Nanobody design against coenzyme PQQ synthesis protein D

The target was coenzyme PQQ synthesis protein D (PqqD) from Insolitispirillum peregrinum.

Target sequence: MIEETDMISRNQTILSVDVHDETVLFSAKNGMYYNLSATSREIWARLADPIRVGSLYDDLTSFYGGERAVIATDAGAFLLHLQGLGVVEVTRGPVGSE

Starting nanobody, numbered sequentially along the chain: QVQLVESGGSLVQPGGSLRLSCAASGRTSSIEYMGWFRQAPGKEREFVAAINLKFGIWNYADSAKGRFTLSRDNTKNTVYLQMNSLKPDDTAVYYCAAAVNSIGDFSADLAEYWGQGTQVTVSS

The predicted pose of the binder on its target:
């Protein structure tokens, strides 16, 4: 599972280009093109640099409004999906350091 | 509880175009993935294109890139596959498929619902 203390970033082997209102990702490893639009494009844009997952949820809550718990649940499921596609990398934060 | 009905398969010349439709009915609110697979004679069924309806992500196999476009009519629970610049290698039965819960890429093993298929033949 992805935890709020985890760091998440784009997989550097994934090519990303904007086309009109969409972002197109290419995975040479999978032989797949992925088109992101609307909310998925917005979240992807916030992954341009490594970010703590909890900070991402805070940003999305500020941007969209609503309950943070709902946003964290929905965005967390989306991040798991991106990890399953191999387009992001998740790095565990230091366990027990804080 | 979900039914998928494909249409639009036909015989076309190389370089031609076709638009396939897949209409979903029944308990469609639980569907999180819809997409297209194809199977040529003597070959395994292969992924063509899909939309993750939960996250709004569209994906295409390398063989479809630049030639096929997936689109959606939300009001009719229908996805379309616009196929341009068709080649003889595109000849296959095209199947619509759907899944209720899916994380990651849309595989044939993940698909829970299948249409009957529509034949696309590109004359050679």

Nothing was tested at the bench; all structures and all effects on binding were computed predictions.

Step 1. The edits K54->R and F55->L were made together in the nanobody's CDR2. K54 had no lasting contact with the target, whereas F55 lay against target A77, F78 and H81 and formed a backbone hydrogen bond with S40. With both installed, the binder was predicted to be inferior, and the starting sequence remained the working design. The variant could not be placed reliably. Leucine may have covered this helical surface less well than a flat ring, although the edits were not separated.

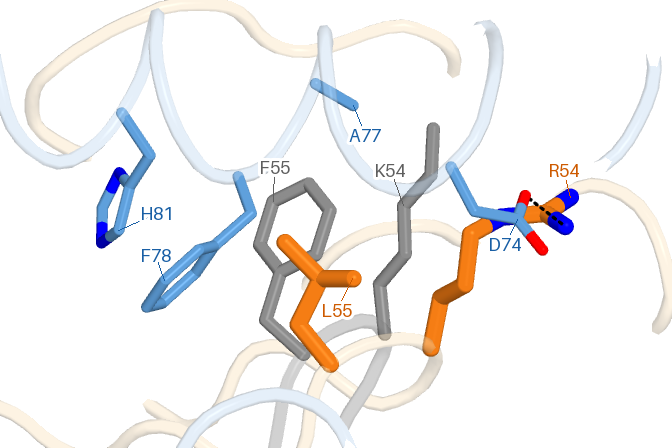
Edits F55->L and K54->R near target A77, F78 and H81, with old side chains gray, new ones orange and target residues blue. In every panel, a dashed line is a polar contact in that particular model; the discussion ignores those that don't recur across predictions.

Step 2. G56->W was combined with W58->H in CDR2. G56 grazed target N35 and S37, while W58 rested on N35 and shared a backbone hydrogen bond with it. Relative to the working design, the pair was predicted to bind worse and was dropped. No dependable arrangement emerged. A bulky indole replacing glycine may have crowded the loop, but the histidine could also have been responsible.

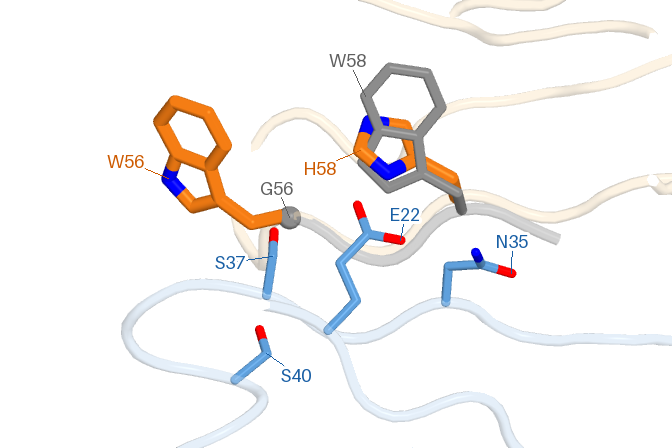
Edits W58->H and G56->W near target N35, S37 and S40.

Step 3. The edit Y33->H altered a CDR1 residue that only brushed target H81. It seemed from the prediction that this variant bound less strongly than the working design, so tyrosine stayed. Its position on the target was uncertain. So light a contact hardly explained the loss; the tyrosine perhaps supported the nanobody's neighbouring loops.

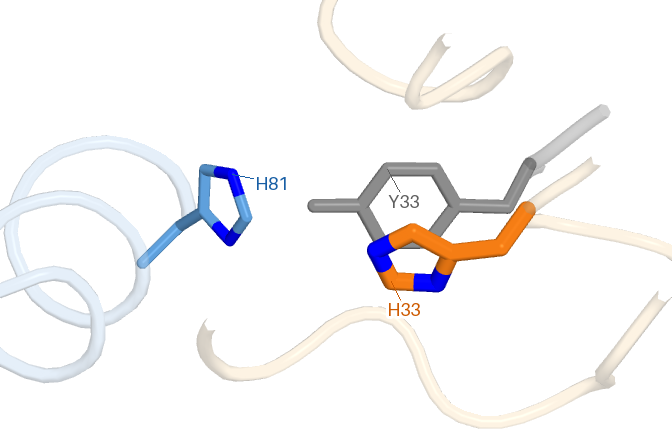
Edit Y33->H beside target H81.

Step 4. F55->G was paired with D105->I in CDR3. F55 covered target A77, F78 and H81, and D105 hydrogen-bonded to target Y34 while lying against it and L85. With these edits in place, the target was predicted to be engaged worse than by the working design, and neither was kept. No trustworthy complex was obtained. Removing either the aromatic ring or the hydrogen-bonding carboxylate could have accounted for this.

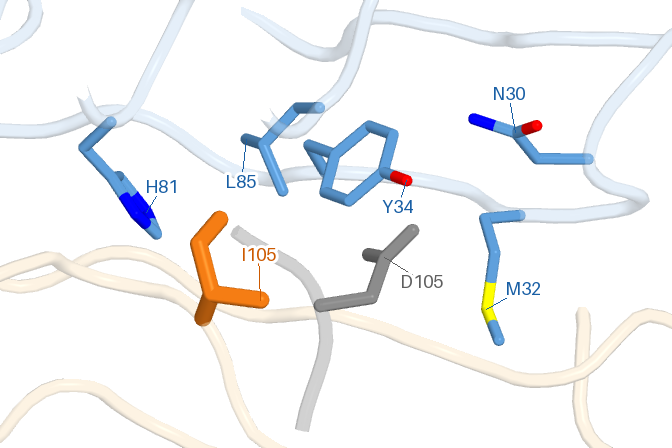
Edit D105->I, laid onto the earlier design's pose, near target Y34 and L85.

Step 5. The edit L110->N changed a CDR3 residue that made no persistent target contact. With it installed, the binder was predicted to be superior and became the working design. N110 also stayed clear of the target, so contacts did not explain the gain. A polar residue may have suited the loop's conformation or solvent exposure.

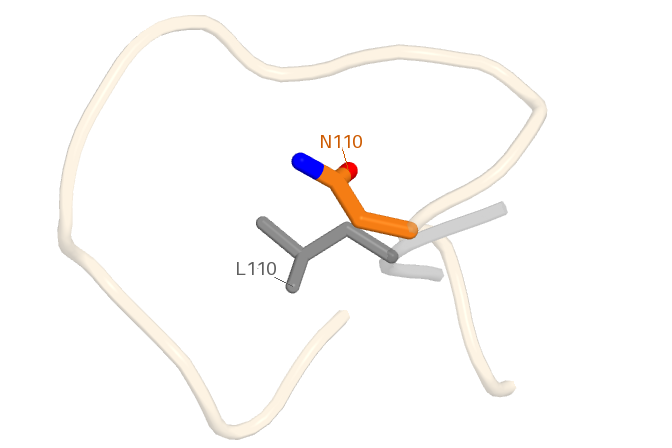
Edit L110->N, with no target residue close enough to be drawn.

Step 6. G56->N added a side chain where CDR2 skimmed target N35 and S37. Relative to the working design, the variant was expected to bind better, and the edit was carried forward. N56 touched the same residues just as lightly. Asparagine tolerates backbone angles otherwise typical of glycine, so it may have steadied the turn without distorting it.

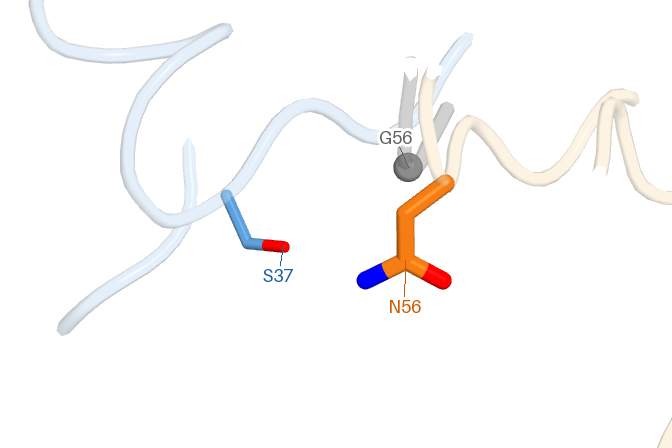
Edit G56->N beside target S37.

Step 7. I57->F in CDR2 accompanied D105->V in CDR3. I57 nestled among target Y34, L36 and F78; D105 lay against Y34 and L85 and at this stage hydrogen-bonded to both N30 and Y34. The variant appeared, by prediction, to bind far less strongly than the working design and was discarded. It had no reliable binding geometry. Phenylalanine may have overfilled the hydrophobic site, and valine could not supply the aspartate's hydrogen bonds, but their shares were unknown.

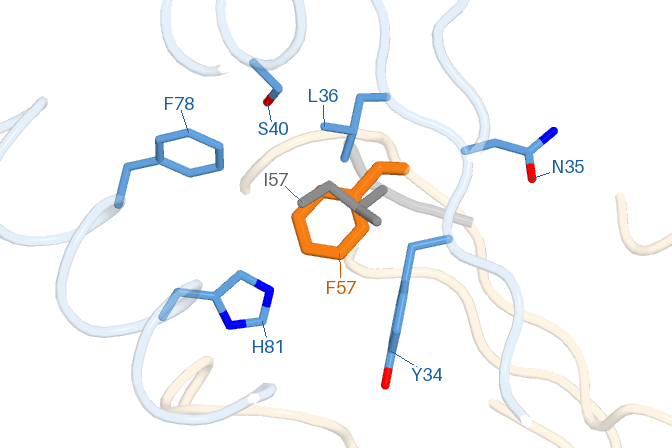
Edit I57->F, laid onto the earlier design's pose, among target Y34, L36 and F78.

Step 8. I57->V shortened the side chain that met target Y34, L36 and F78. With valine in place, the target was predicted to be engaged better, and this became the working design. V57 retained only the contact with L36, so additional packing was not the explanation. The smaller branched residue possibly let its neighbours settle more comfortably.

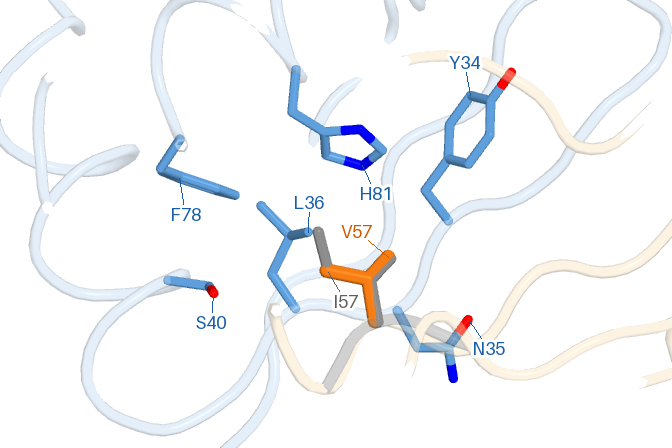
Edit I57->V among target Y34, L36 and F78.

Step 9. G104->R and D105->N were introduced together in CDR3. The backbone of G104 hydrogen-bonded to target H81, while D105 bonded to Y34 and leaned on Y34 and L85. With both installed, the binder was predicted to be greatly inferior, and they were rejected. R104 lost the hydrogen bond and merely grazed H81, G84 and L85. N105 kept the bond to Y34 but rested only on L85. Elsewhere, nanobody Y33 gained contact with H81 and W58 with N35, while I103 left H81 and D62 left target Y33. Arginine may have pushed the loop off the helix, though the lost charge at 105 could also have mattered.

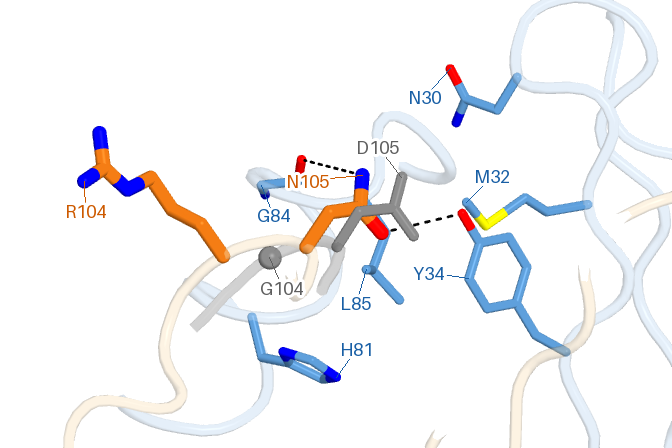
Edits D105->N and G104->R near target Y34, H81, G84 and L85.

Step 10. S102->D changed a CDR3 residue whose backbone now hydrogen-bonded to target H81. Relative to the working design, it was predicted to bind far worse, and serine was retained. The complex could not be modelled with confidence. A larger, charged side chain was probably hard to accommodate so close to the helix.

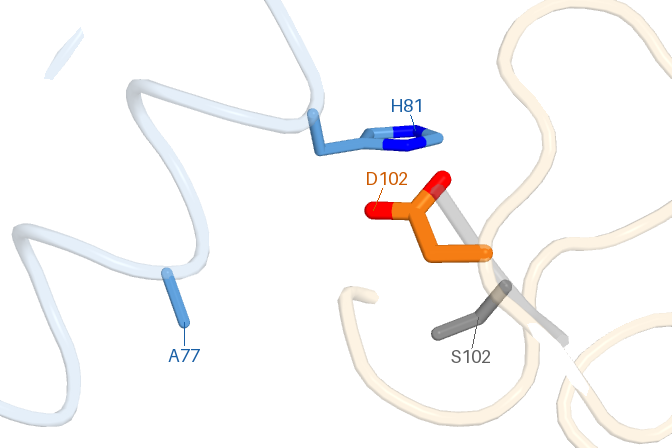
Edit S102->D near target A77 and H81.

Step 11. K54->R was combined with the reversion V57->I. K54 had no stable partner, and V57 touched target L36. In the model, the variant seemed to bind about as strongly as the working design, which was left unchanged. R54 just reached A77 and I57 regained Y34 and F78, while nanobody D62 stopped resting on target G31. Given step 8, a benefit from arginine might have offset a cost from isoleucine.

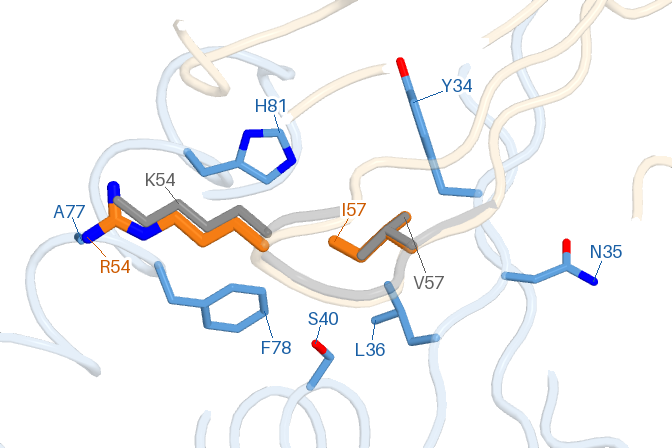
Edits V57->I and K54->R near target Y34, L36, A77 and F78.

Step 12. W58->L replaced a CDR2 residue whose backbone paired with target N35. With leucine in place, the target was predicted to be engaged as well as by the working design, and the edit was not adopted. L58 preserved the hydrogen bond and also lay against N35. This suggested that the main chain mattered more here than the indole.

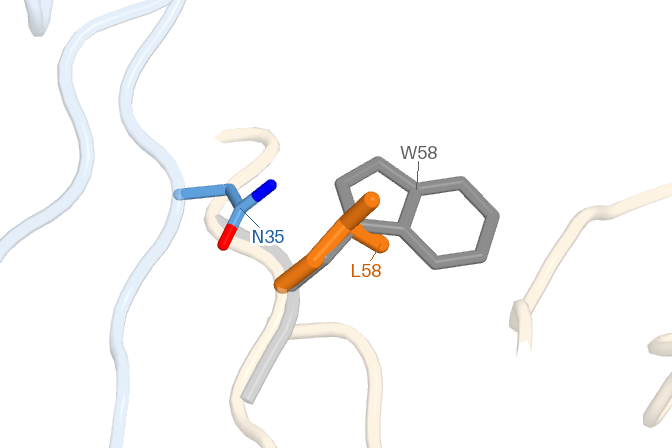
Edit W58->L beside target N35.

Step 13. D105->P was made alone, at the residue that bonded to target Y34 and contacted Y34 and L85. With proline installed, the binder was predicted to be much inferior and was set aside. P105 touched L85 but lost Y34 entirely, although W58 gained contact with N35. The missing hydrogen bond and proline's constraint on the backbone were both plausible causes.

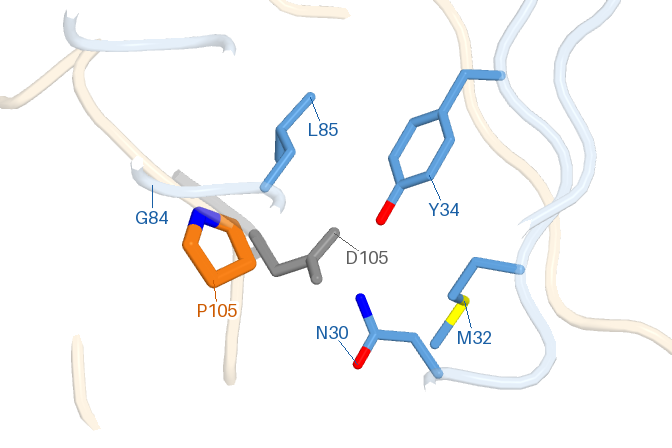
Edit D105->P near target Y34 and L85.

Step 14. G104->Y placed a ring where the CDR3 backbone bonded to target H81. Relative to the working design, it was computed to bind far worse, so glycine remained. No convincing placement was found. As with arginine, a large side chain probably obstructed the loop's close approach to the helix.

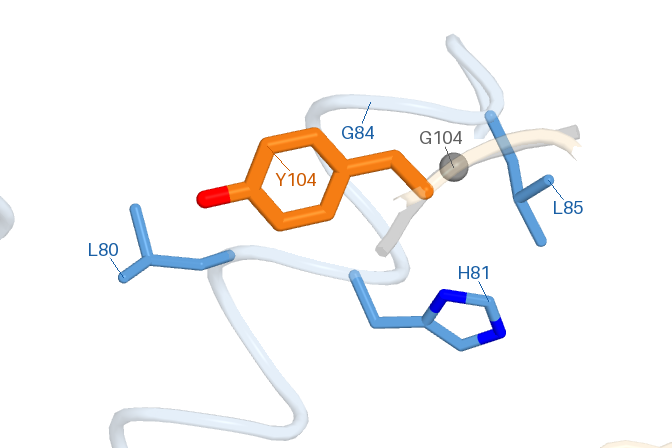
Edit G104->Y near target L80, H81, G84 and L85.

Step 15. D105->G removed the side chain that met target Y34 and L85. The prediction indicated that this variant bound much less strongly than the working design, and it was abandoned. Its orientation was unresolved. Since glycine adds no bulk, the likelier causes were lost interactions or a looser loop.

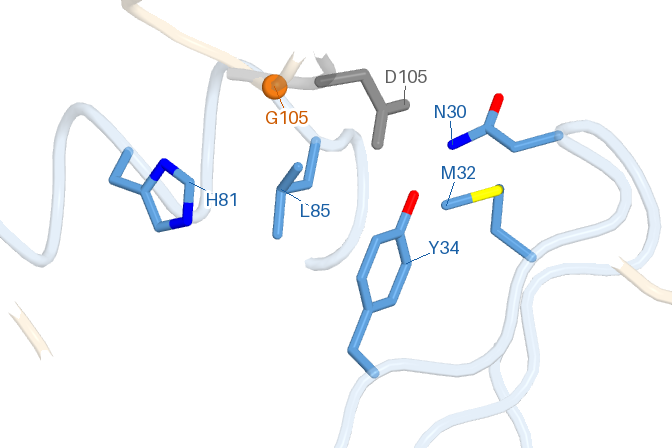
Edit D105->G, laid onto the earlier design's pose, near target Y34 and L85.

Step 16. S102->Y enlarged the other CDR3 residue whose backbone bonded to target H81. With tyrosine in place, the target was predicted to be engaged far worse, and the working design stood. The variant lacked a dependable binding mode. Because charged and aromatic replacements had both fared badly, limited room seemed the simplest explanation.

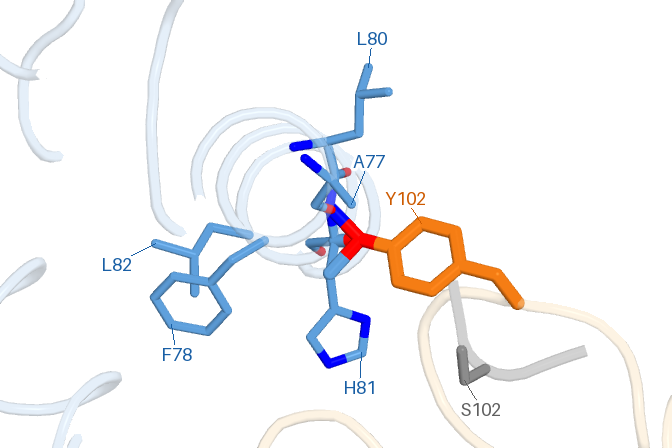
Edit S102->Y near target A77, L80 and H81.

Step 17. F55->H changed the ring that covered target A77, F78 and H81, at the position whose backbone bonded to S40. With histidine installed, the binder was predicted to be far inferior, and phenylalanine was kept. The model could not settle on a complex. A smaller, polar ring probably suited this largely hydrophobic patch poorly.

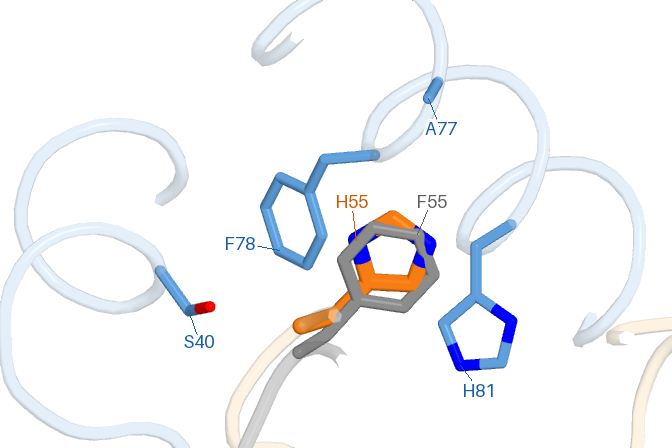
Edit F55->H near target S40, A77, F78 and H81.

Step 18. K54->R was paired with S102->G. K54 made no sustained contact, and the S102 backbone bonded to target H81. Relative to the working design, the pair was predicted to bind better, and both edits were adopted. R54 lightly touched A77, and G102 preserved the hydrogen bond. Glycine may have eased the fit against the helix, consistent with steps 10 and 16, but neither edit could be credited alone.

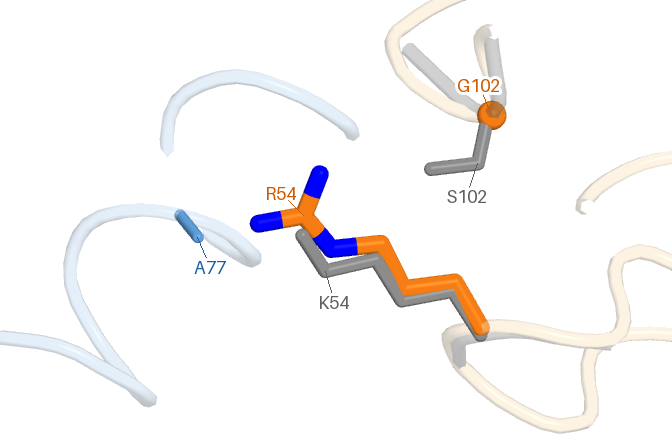
Edits S102->G and K54->R, with target A77.

The best design overall carried K54->R, G56->N, I57->V, S102->G and L110->N. It was predicted to bind far better than the starting nanobody, with a confidently modelled interface.

Final sequence: QVQLVESGGSLVQPGGSLRLSCAASGRTSSIEYMGWFRQAPGKEREFVAAINLRFNVWNYADSAKGRFTLSRDNTKNTVYLQMNSLKPDDTAVYYCAAAVNGIGDFSADNAEYWGQGTQVTVSS

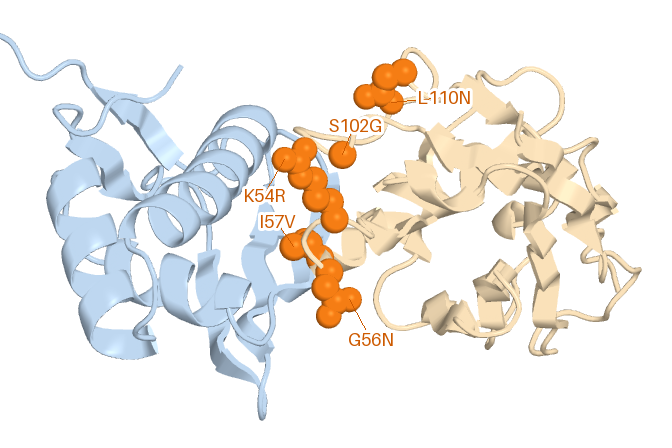
The final complex, with the target pale blue, the binder pale orange and side chains differing from the start as orange spheres.

The predictions favored a binder that held both a strand and a helix of PqqD. Along the strand, nanobody W58, Y60 and D62 made backbone hydrogen bonds with target N35, Y33 and G31, respectively, supported by contacts from F47, N59 and K65. Position 58 accepted leucine as well as tryptophan, and the other positions were not varied. Position 55 favored phenylalanine against target A77, F78 and H81, and position 57 a small branched hydrophobe against L36.

In CDR3, the predictions favored very small residues at 102 and 104, whose backbones bonded to target H81 on either side of nanobody I103. Aspartate was preferred at 105, beside target Y34 and L85; every variant lacking it fared worse, though only proline and glycine were tested alone. Asparagine was favored at 56 and 110, apparently for indirect reasons. The changes to avoid were added bulk at 102 or 104, loss of D105, and histidine in place of the nanobody's F55 or Y33.